# Designing a minibinder against a bacterial IS200-like transposase domain

The target was a bacterial transposase IS200-like domain-containing protein.

Target sequence: MSKYRKLTHVYYKCDYHIVLTPKYRFRILERMVKSLVEHDLQVISTWKDVLVLEMNVQKDHIHLVCSIPPKVSISEYMGILKGKIAIKLFKTYPSLKQKPYWGNHFWSRGYFVSTVGLDEDMIKRYVKYQEHHE

Starting binder: NKVIEELAREMKEVMKEAERLAKKLRGDPEAQKAVEKASGILQKRFSRAVEEGDAERARVVVFRARRHFRQWAKFAERQQ

This is the structural model for those sequences.
Amino acid sequence: MSKYRKLTHVYYKCDYHIVLTPKYRFRILERMVKSLVEHDLQVISTWKDVLVLEMNVQKDHIHLVCSIPPKVSISEYMGILKGKIAIKLFKTYPSLKQKPYWGNHFWSRGYFVSTVGLDEDMIKRYVKYQEHHE
Amino acid sequence: NKVIEELAREMKEVMKEAERLAKKLRGDPEAQKAVEKASGILQKRFSRAVEEGDAERARVVVFRARRHFRQWAKFAERQQ
Repeated sequence: MSKYRKLTHVYYKCDYHIVLTPKYRFRILERMVKSLVEHDLQVISTWKDVLVLEMNVQKDHIHLVCSIPPKVSISEYMGILKGKIAIKLFKTYPSLKQKPYWGNHFWSRGYFVSTVGLDEDMIKRYVKYQEHHE
Repeated sequence: NKVIEELAREMKEVMKEAERLAKKLRGDPEAQKAVEKASGILQKRFSRAVEEGDAERARVVVFRARRHFRQWAKFAERQQ
């Protein structure tokens, strides 16, 4: 099996695990804020040809597992994603700008990213497990 | 080949799941259009993999597409 990519066929065998965190790790991702973030993560990612395979939004951070095509710059995708969501959040909930130490920045700088390999059998078992456990 | 035929049936089911998701998102045109766009792209990727006889890539397309739409469907259902 070849693990190396073929550019014209999008042969990448890895997905990406991404972690986003609000500025100062504020525990703000709940209720209405959480719902808006979840919605826009799906919509924006899909428009950028990024598939969201898993999304887990906790109060103070977000885990994503994404399929990102080779032609899509991860840094550009993350910049667009974080920027658009922050703008929409501050427009929808202006009171968020009044929190101490926020400084008009919803997210911490940067993001965590690592590769996740594909194992066909493990992926199938993981999918079945998730369907039986909420 | 039998593997490709089975994957084609699975991909057809995934496309039906995407159609159902798009119907649930009728009140959200931007989201609905995004689902429709992704469906077209994913169908093209699947067809290309089949045309090239690359069953492994075809399987990856099906798996990723299914996870993407099912994950989204969960959130769409909770927002009703």

Every structure and binding outcome here came from prediction, and none was measured.

## 1. Mutant I41P, R64L, K74H

The predicted affinity conferred by I41P, R64L and K74H fell far below that of the starting design, which remained the incumbent. No reliable complex emerged. In helix 3, R64 had formed a salt bridge with target D15, which leucine cannot do, while K74 had no stable partner. Proline at 41 may also have disrupted helix 2, but the effects could not be separated.

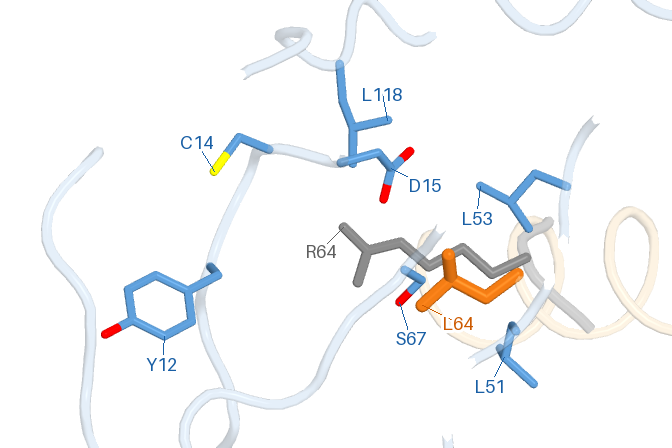
R64L overlaid on the earlier pose near target D15, L53 and S67, with the old side chain gray, the new one orange and target residues blue. Here and below, any dashes link polar atoms that lie close in one sampled model; the description keeps to bonds found in a majority of the models.

## 2. Mutant A34F, L42F, R57Y

The sequence containing A34F, L42F and R57Y was predicted to bind much more loosely and was dropped. In helix 2, A34 had rested against target T46 and W47, and L42 against target L51; R57 had only grazed target Y11. The mutant found no convincing pose, perhaps because aromatic rings crowded places that suited smaller side chains.

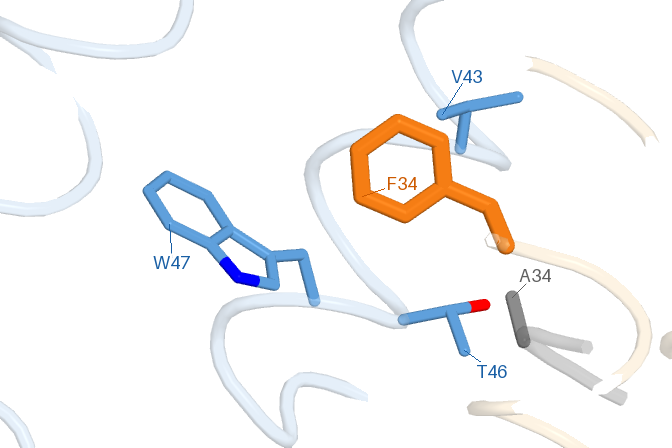
A34F beside target V43, T46 and W47.

## 3. Mutant F75G

Versus the incumbent, the F75G variant was predicted to be by far the weaker binder. F75 had covered target E38 and M55, whereas glycine scarcely reached E38, and binder H68 lost its hydrogen bond to target T46. Removing the side chain probably cost both packing and stability in helix 3, so F75 stayed.

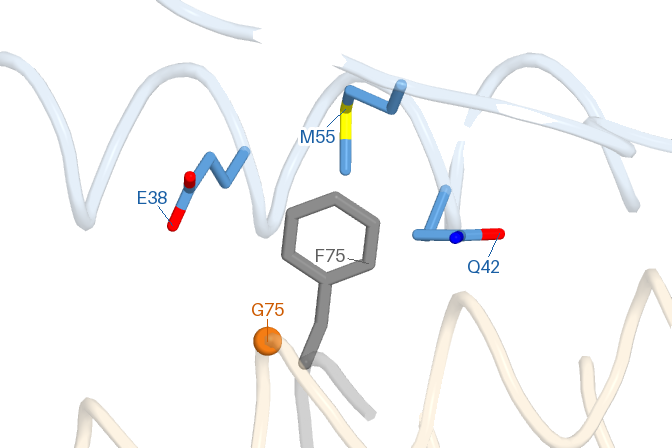
F75G near target E38, Q42 and M55.

## 4. Mutant E56R

Carrying E56R, the binder was predicted to be stronger than the incumbent, and replaced it. E56, in helix 3, had lacked a lasting partner, but arginine lay against target E120 and formed a salt bridge with it. The pose shifted: binder R59 met target I123 and K124, and binder V62 met target V127, while helix 2 lost some contact with target W47. Charge reversal beside an acidic residue plausibly drew the binder onto this additional surface.

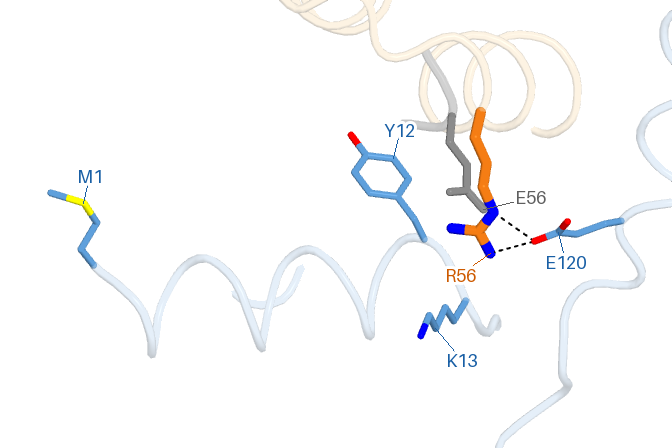
E56R with target Y12, K13 and E120.

## 5. Mutant W72F

The predicted affinity conferred by W72F trailed that of the incumbent, so tryptophan was retained. In helix 3, W72 had spanned Q42, V43 and T46 on a target helix, while phenylalanine reached only Q42. The smaller ring apparently covered too little of this patch.

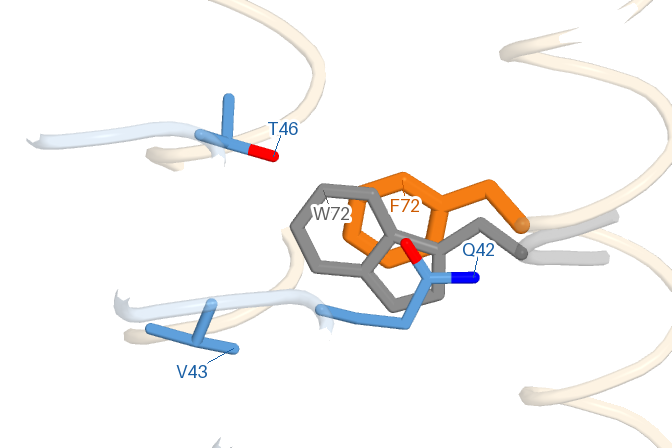
W72F beside target Q42, V43 and T46.

## 6. Mutant R78Y

The sequence containing R78Y bound more loosely in the prediction and was set aside. Near the end of helix 3, R78 had formed a salt bridge with target E38, despite lying close to the positively charged target K34. Tyrosine made no persistent contact, suggesting that the bridge was worth more than relief from the repulsion.

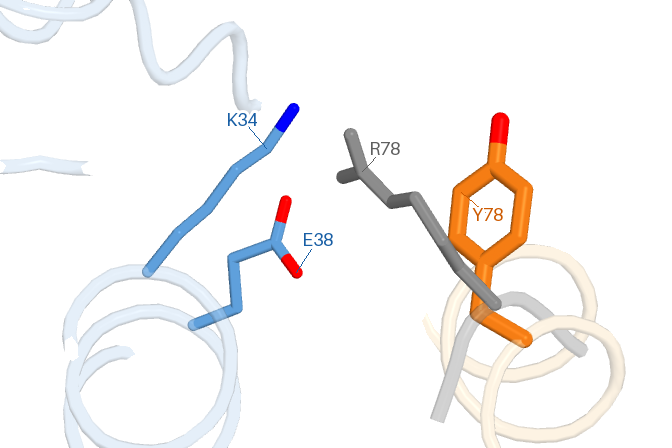
R78Y near target K34 and E38.

## 7. Mutant E10M, V62I, R64Y

Versus the incumbent, the E10M, V62I, R64Y variant was predicted to be about as good a binder, and was not adopted. Binder positions 10 and 62 still touched target V127. Y64 exchanged the salt bridge to target D15 for a hydrogen bond and kept the packing against target L53 and S67, though it lost hydrogen bonds to the backbone of target Y11 and C14. A large polar side chain thus seemed able to serve here without a charge.

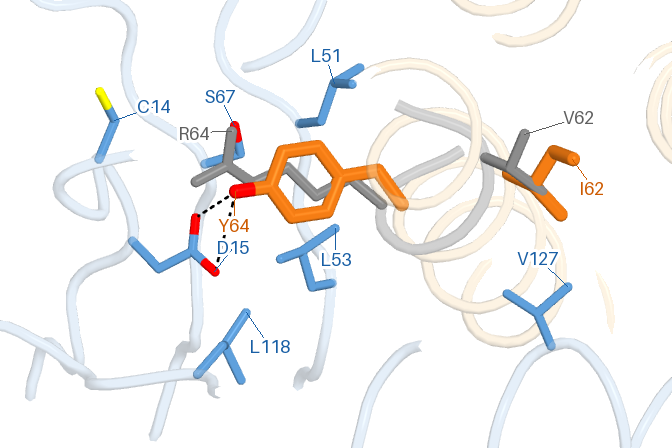
R64Y and V62I with target D15, L53, S67 and V127.

## 8. Mutant R67K, W72Q, R78A

Carrying R67K, W72Q and R78A, the binder was predicted to be much weaker than the incumbent and was rejected. No dependable pose was found. R67 had lain against target L53 and Y126 and paired with target E54; lysine kept the charge but shortened the reach. The other mutations removed the ring over target Q42, V43 and T46 and the salt bridge to target E38. These losses along helix 3 may have compounded.

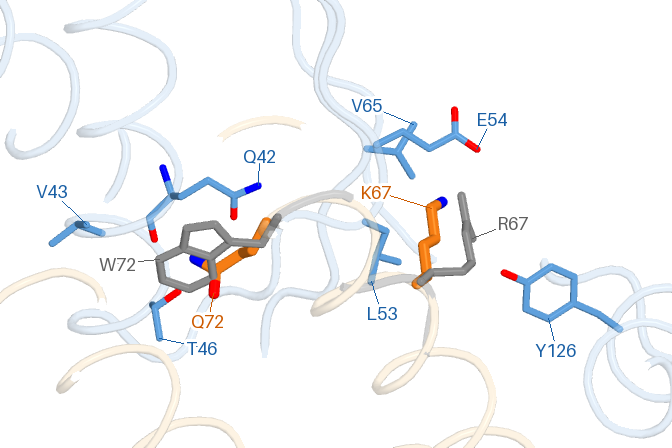
R67K and W72Q overlaid on the earlier pose near target Q42, V43, T46, L53, E54 and Y126.

## 9. Mutant E6Q, A38G, R66E

The predicted affinity conferred by E6Q, A38G and R66E roughly equalled that of the incumbent, which stayed. Binder positions 6 and 38 were marginal to the interface before and after. E66 kept arginine's packing against target Y126 and added a hydrogen bond to it, which suggested that the sign of the charge mattered little there.

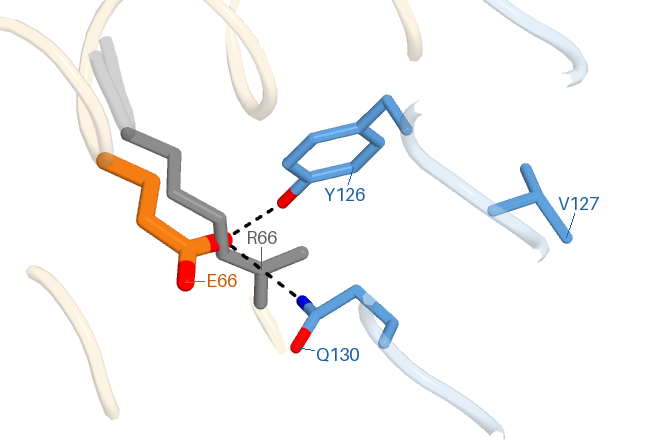
R66E near target Y126, V127 and Q130.

## 10. Mutant F63Y, R66Y, F75L

The sequence containing F63Y, R66Y and F75L was predicted to bind more tightly and became the incumbent, with E56R retained. All three mutations lay in helix 3. Y63 kept phenylalanine's contacts with target I123 and Y126 but touched M122 instead of V127. Y66 lay against target Q130 instead of Y126, and L75 against target E38 and Q42 instead of E38 and M55. The new side chains may have fitted the target's helices better, although none could be credited alone.

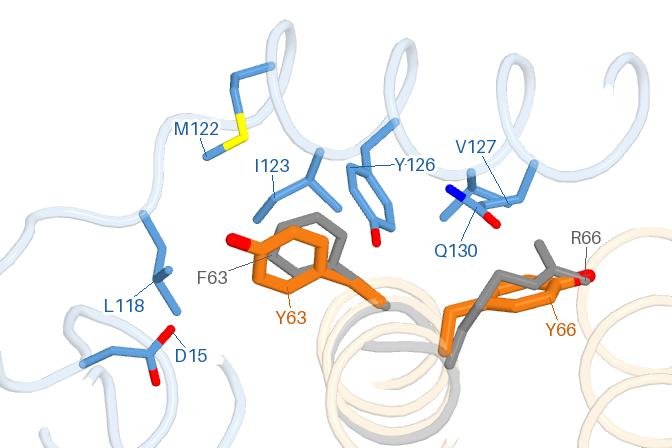
F63Y and R66Y with target M122, I123, Y126 and Q130.

## 11. Mutant K37R, R57I, R70E

Versus the incumbent, the K37R, R57I, R70E variant was predicted to bind about equally well, and was not kept. In helix 2, R37 preserved lysine's salt bridge to target D49 and its packing on T46 and W47, losing the hydrogen bond to the W47 backbone. I57 still touched target Y12 and added H9, while position 70 remained peripheral. Either long basic side chain appeared to suit position 37.

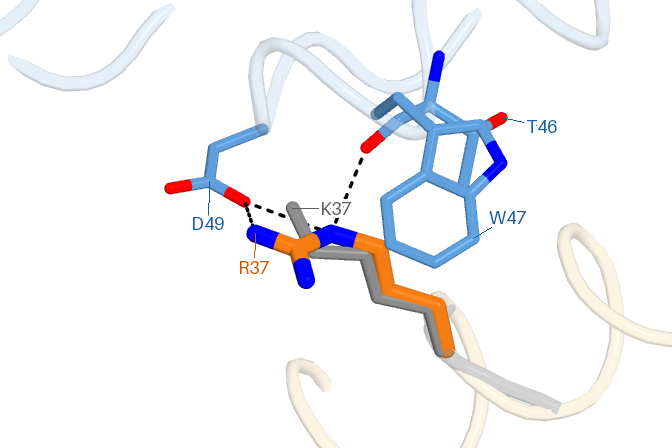
K37R beside target T46, W47 and D49.

## 12. Mutant R59L, R67Y, W72Y

Carrying R59L, R67Y and W72Y, the binder was predicted to be weaker than the incumbent and was discarded. L59 escaped the like charge of target K124 and touched target L7 and I123, but Y67 gave up the salt bridge to target E54. Y72 hydrogen-bonded to target Q42 and T46 while losing V43. The pose shifted, and binder K37 lost some contact with target T46 and W47. The new hydrogen bonds apparently did not repay these losses.

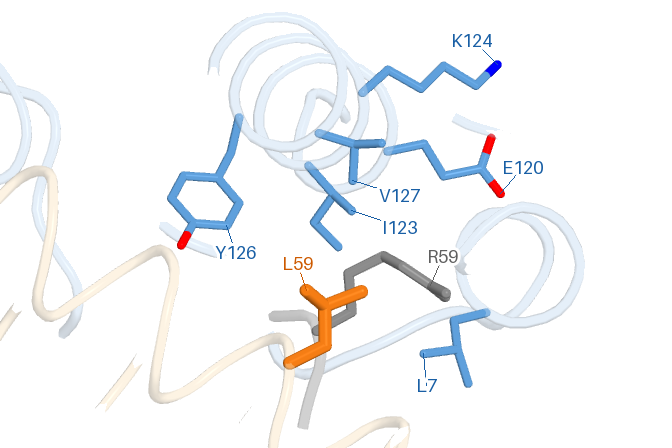
R59L near target L7, I123 and K124.

## 13. Mutant Y66K

The predicted affinity conferred by Y66K about matched that of the incumbent, so tyrosine stayed. Lysine lay along target Y126 and V127 rather than Q130, apparently trading one patch of the same helix for a comparable one.

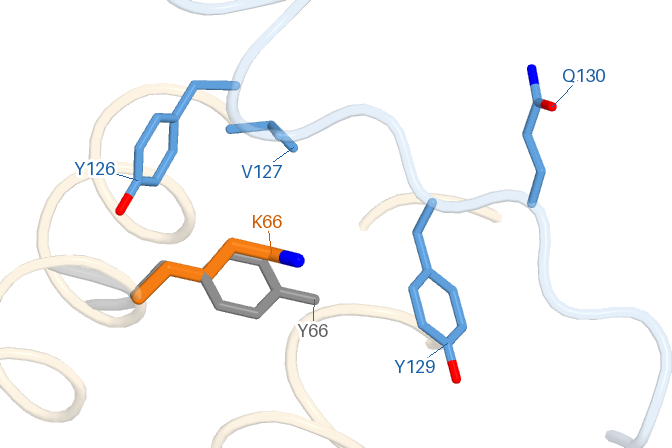
Y66K near target Y126, V127 and Q130.

## 14. Mutant Y66V

The sequence containing Y66V was predicted to bind with essentially unchanged tightness, and the incumbent stood. Valine touched target Y126 instead of Q130. Since both lysine and valine could stand in for tyrosine, the gain in mutant 10 probably did not depend on a ring at 66.

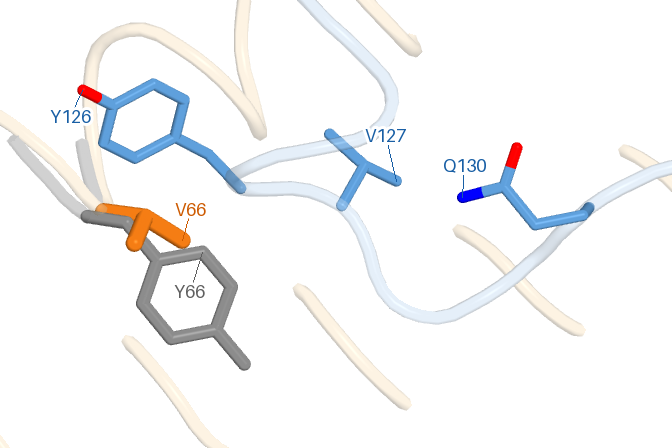
Y66V near target Y126, V127 and Q130.

## 15. Mutant E17D, A38L, R56N

Versus the incumbent, the E17D, A38L, R56N variant was predicted to be a far weaker binder and was dropped. Position 17 had no stable contact either way. R56 had touched target E120 and hydrogen-bonded to the backbone of target Y12; asparagine did neither. L38 pressed against target T46 and D49, where alanine had only brushed the surface. The pose shifted, and binder K37 lost its salt bridge to D49. Both the loss of arginine and the bulk at 38 could have contributed.

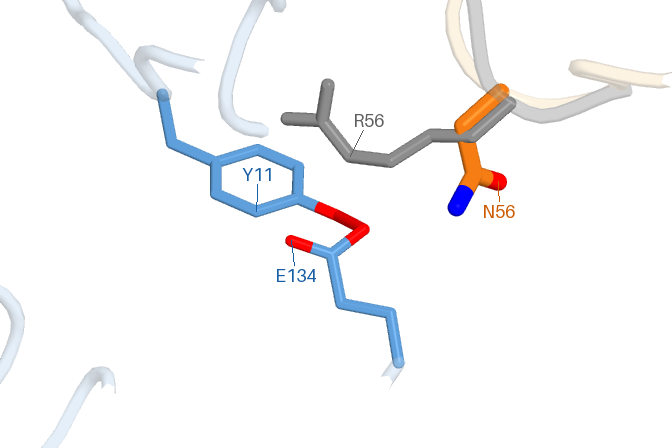
R56N with target Y11 and E134, the old binder overlaid on the new pose.

## 16. Mutant E10D, R67G, L75K

Carrying E10D, R67G and L75K, the binder was predicted to be much weaker than the incumbent and was rejected. No credible complex formed. In helix 1, E10D shortened a side chain that had reached target V127 and E131. Glycine removed R67's packing and its salt bridge to target E54, and may have loosened helix 3. Lysine put a charge where leucine had rested on target E38 and Q42. Which change mattered most was unresolved.

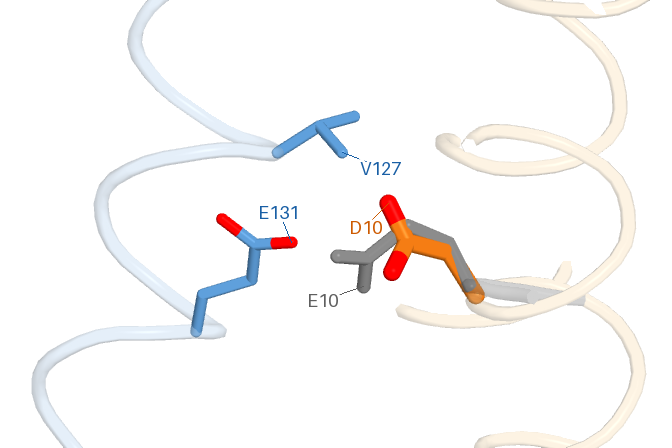
E10D overlaid on the earlier pose near target V127 and E131.

## The final design and what the target favored

The best design was mutant 10, carrying E56R, F63Y, R66Y and F75L. Its interface was confidently modelled, and it was predicted to bind far better than the starting design.

Final binder: NKVIEELAREMKEVMKEAERLAKKLRGDPEAQKAVEKASGILQKRFSRAVEEGDARRARVVVYRAYRHFRQWAKLAERQQ

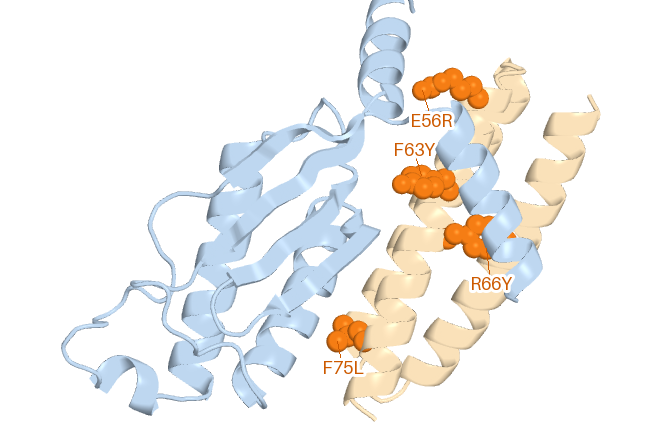
The whole final complex, with the target pale blue, the binder pale orange and side chains that differ from the start as orange spheres.

The predictions favored an interface carried mainly by binder helix 3. Single mutations gave the firmest lessons: arginine at 56 near target E120, tryptophan at 72 over target Q42 and V43, arginine at 78 beside target E38, and a substantial side chain at 75, where phenylalanine or leucine served.

Combined mutations pointed less certainly to an aromatic ring at 63 against target I123 and Y126, arginine or tyrosine at 64 facing target D15, and arginine at 67 facing target E54. On helix 2, lysine or arginine at 37 suited target D49. Position 66 accepted varied chemistry.

The predictions disfavored glycine at 75, a smaller ring at 72 and tyrosine at 78. Proline within helix 2, added bulk at 34, 38 or 42, and replacement of R67 appeared only in combinations that fared worse, making them suspect but individually unproven.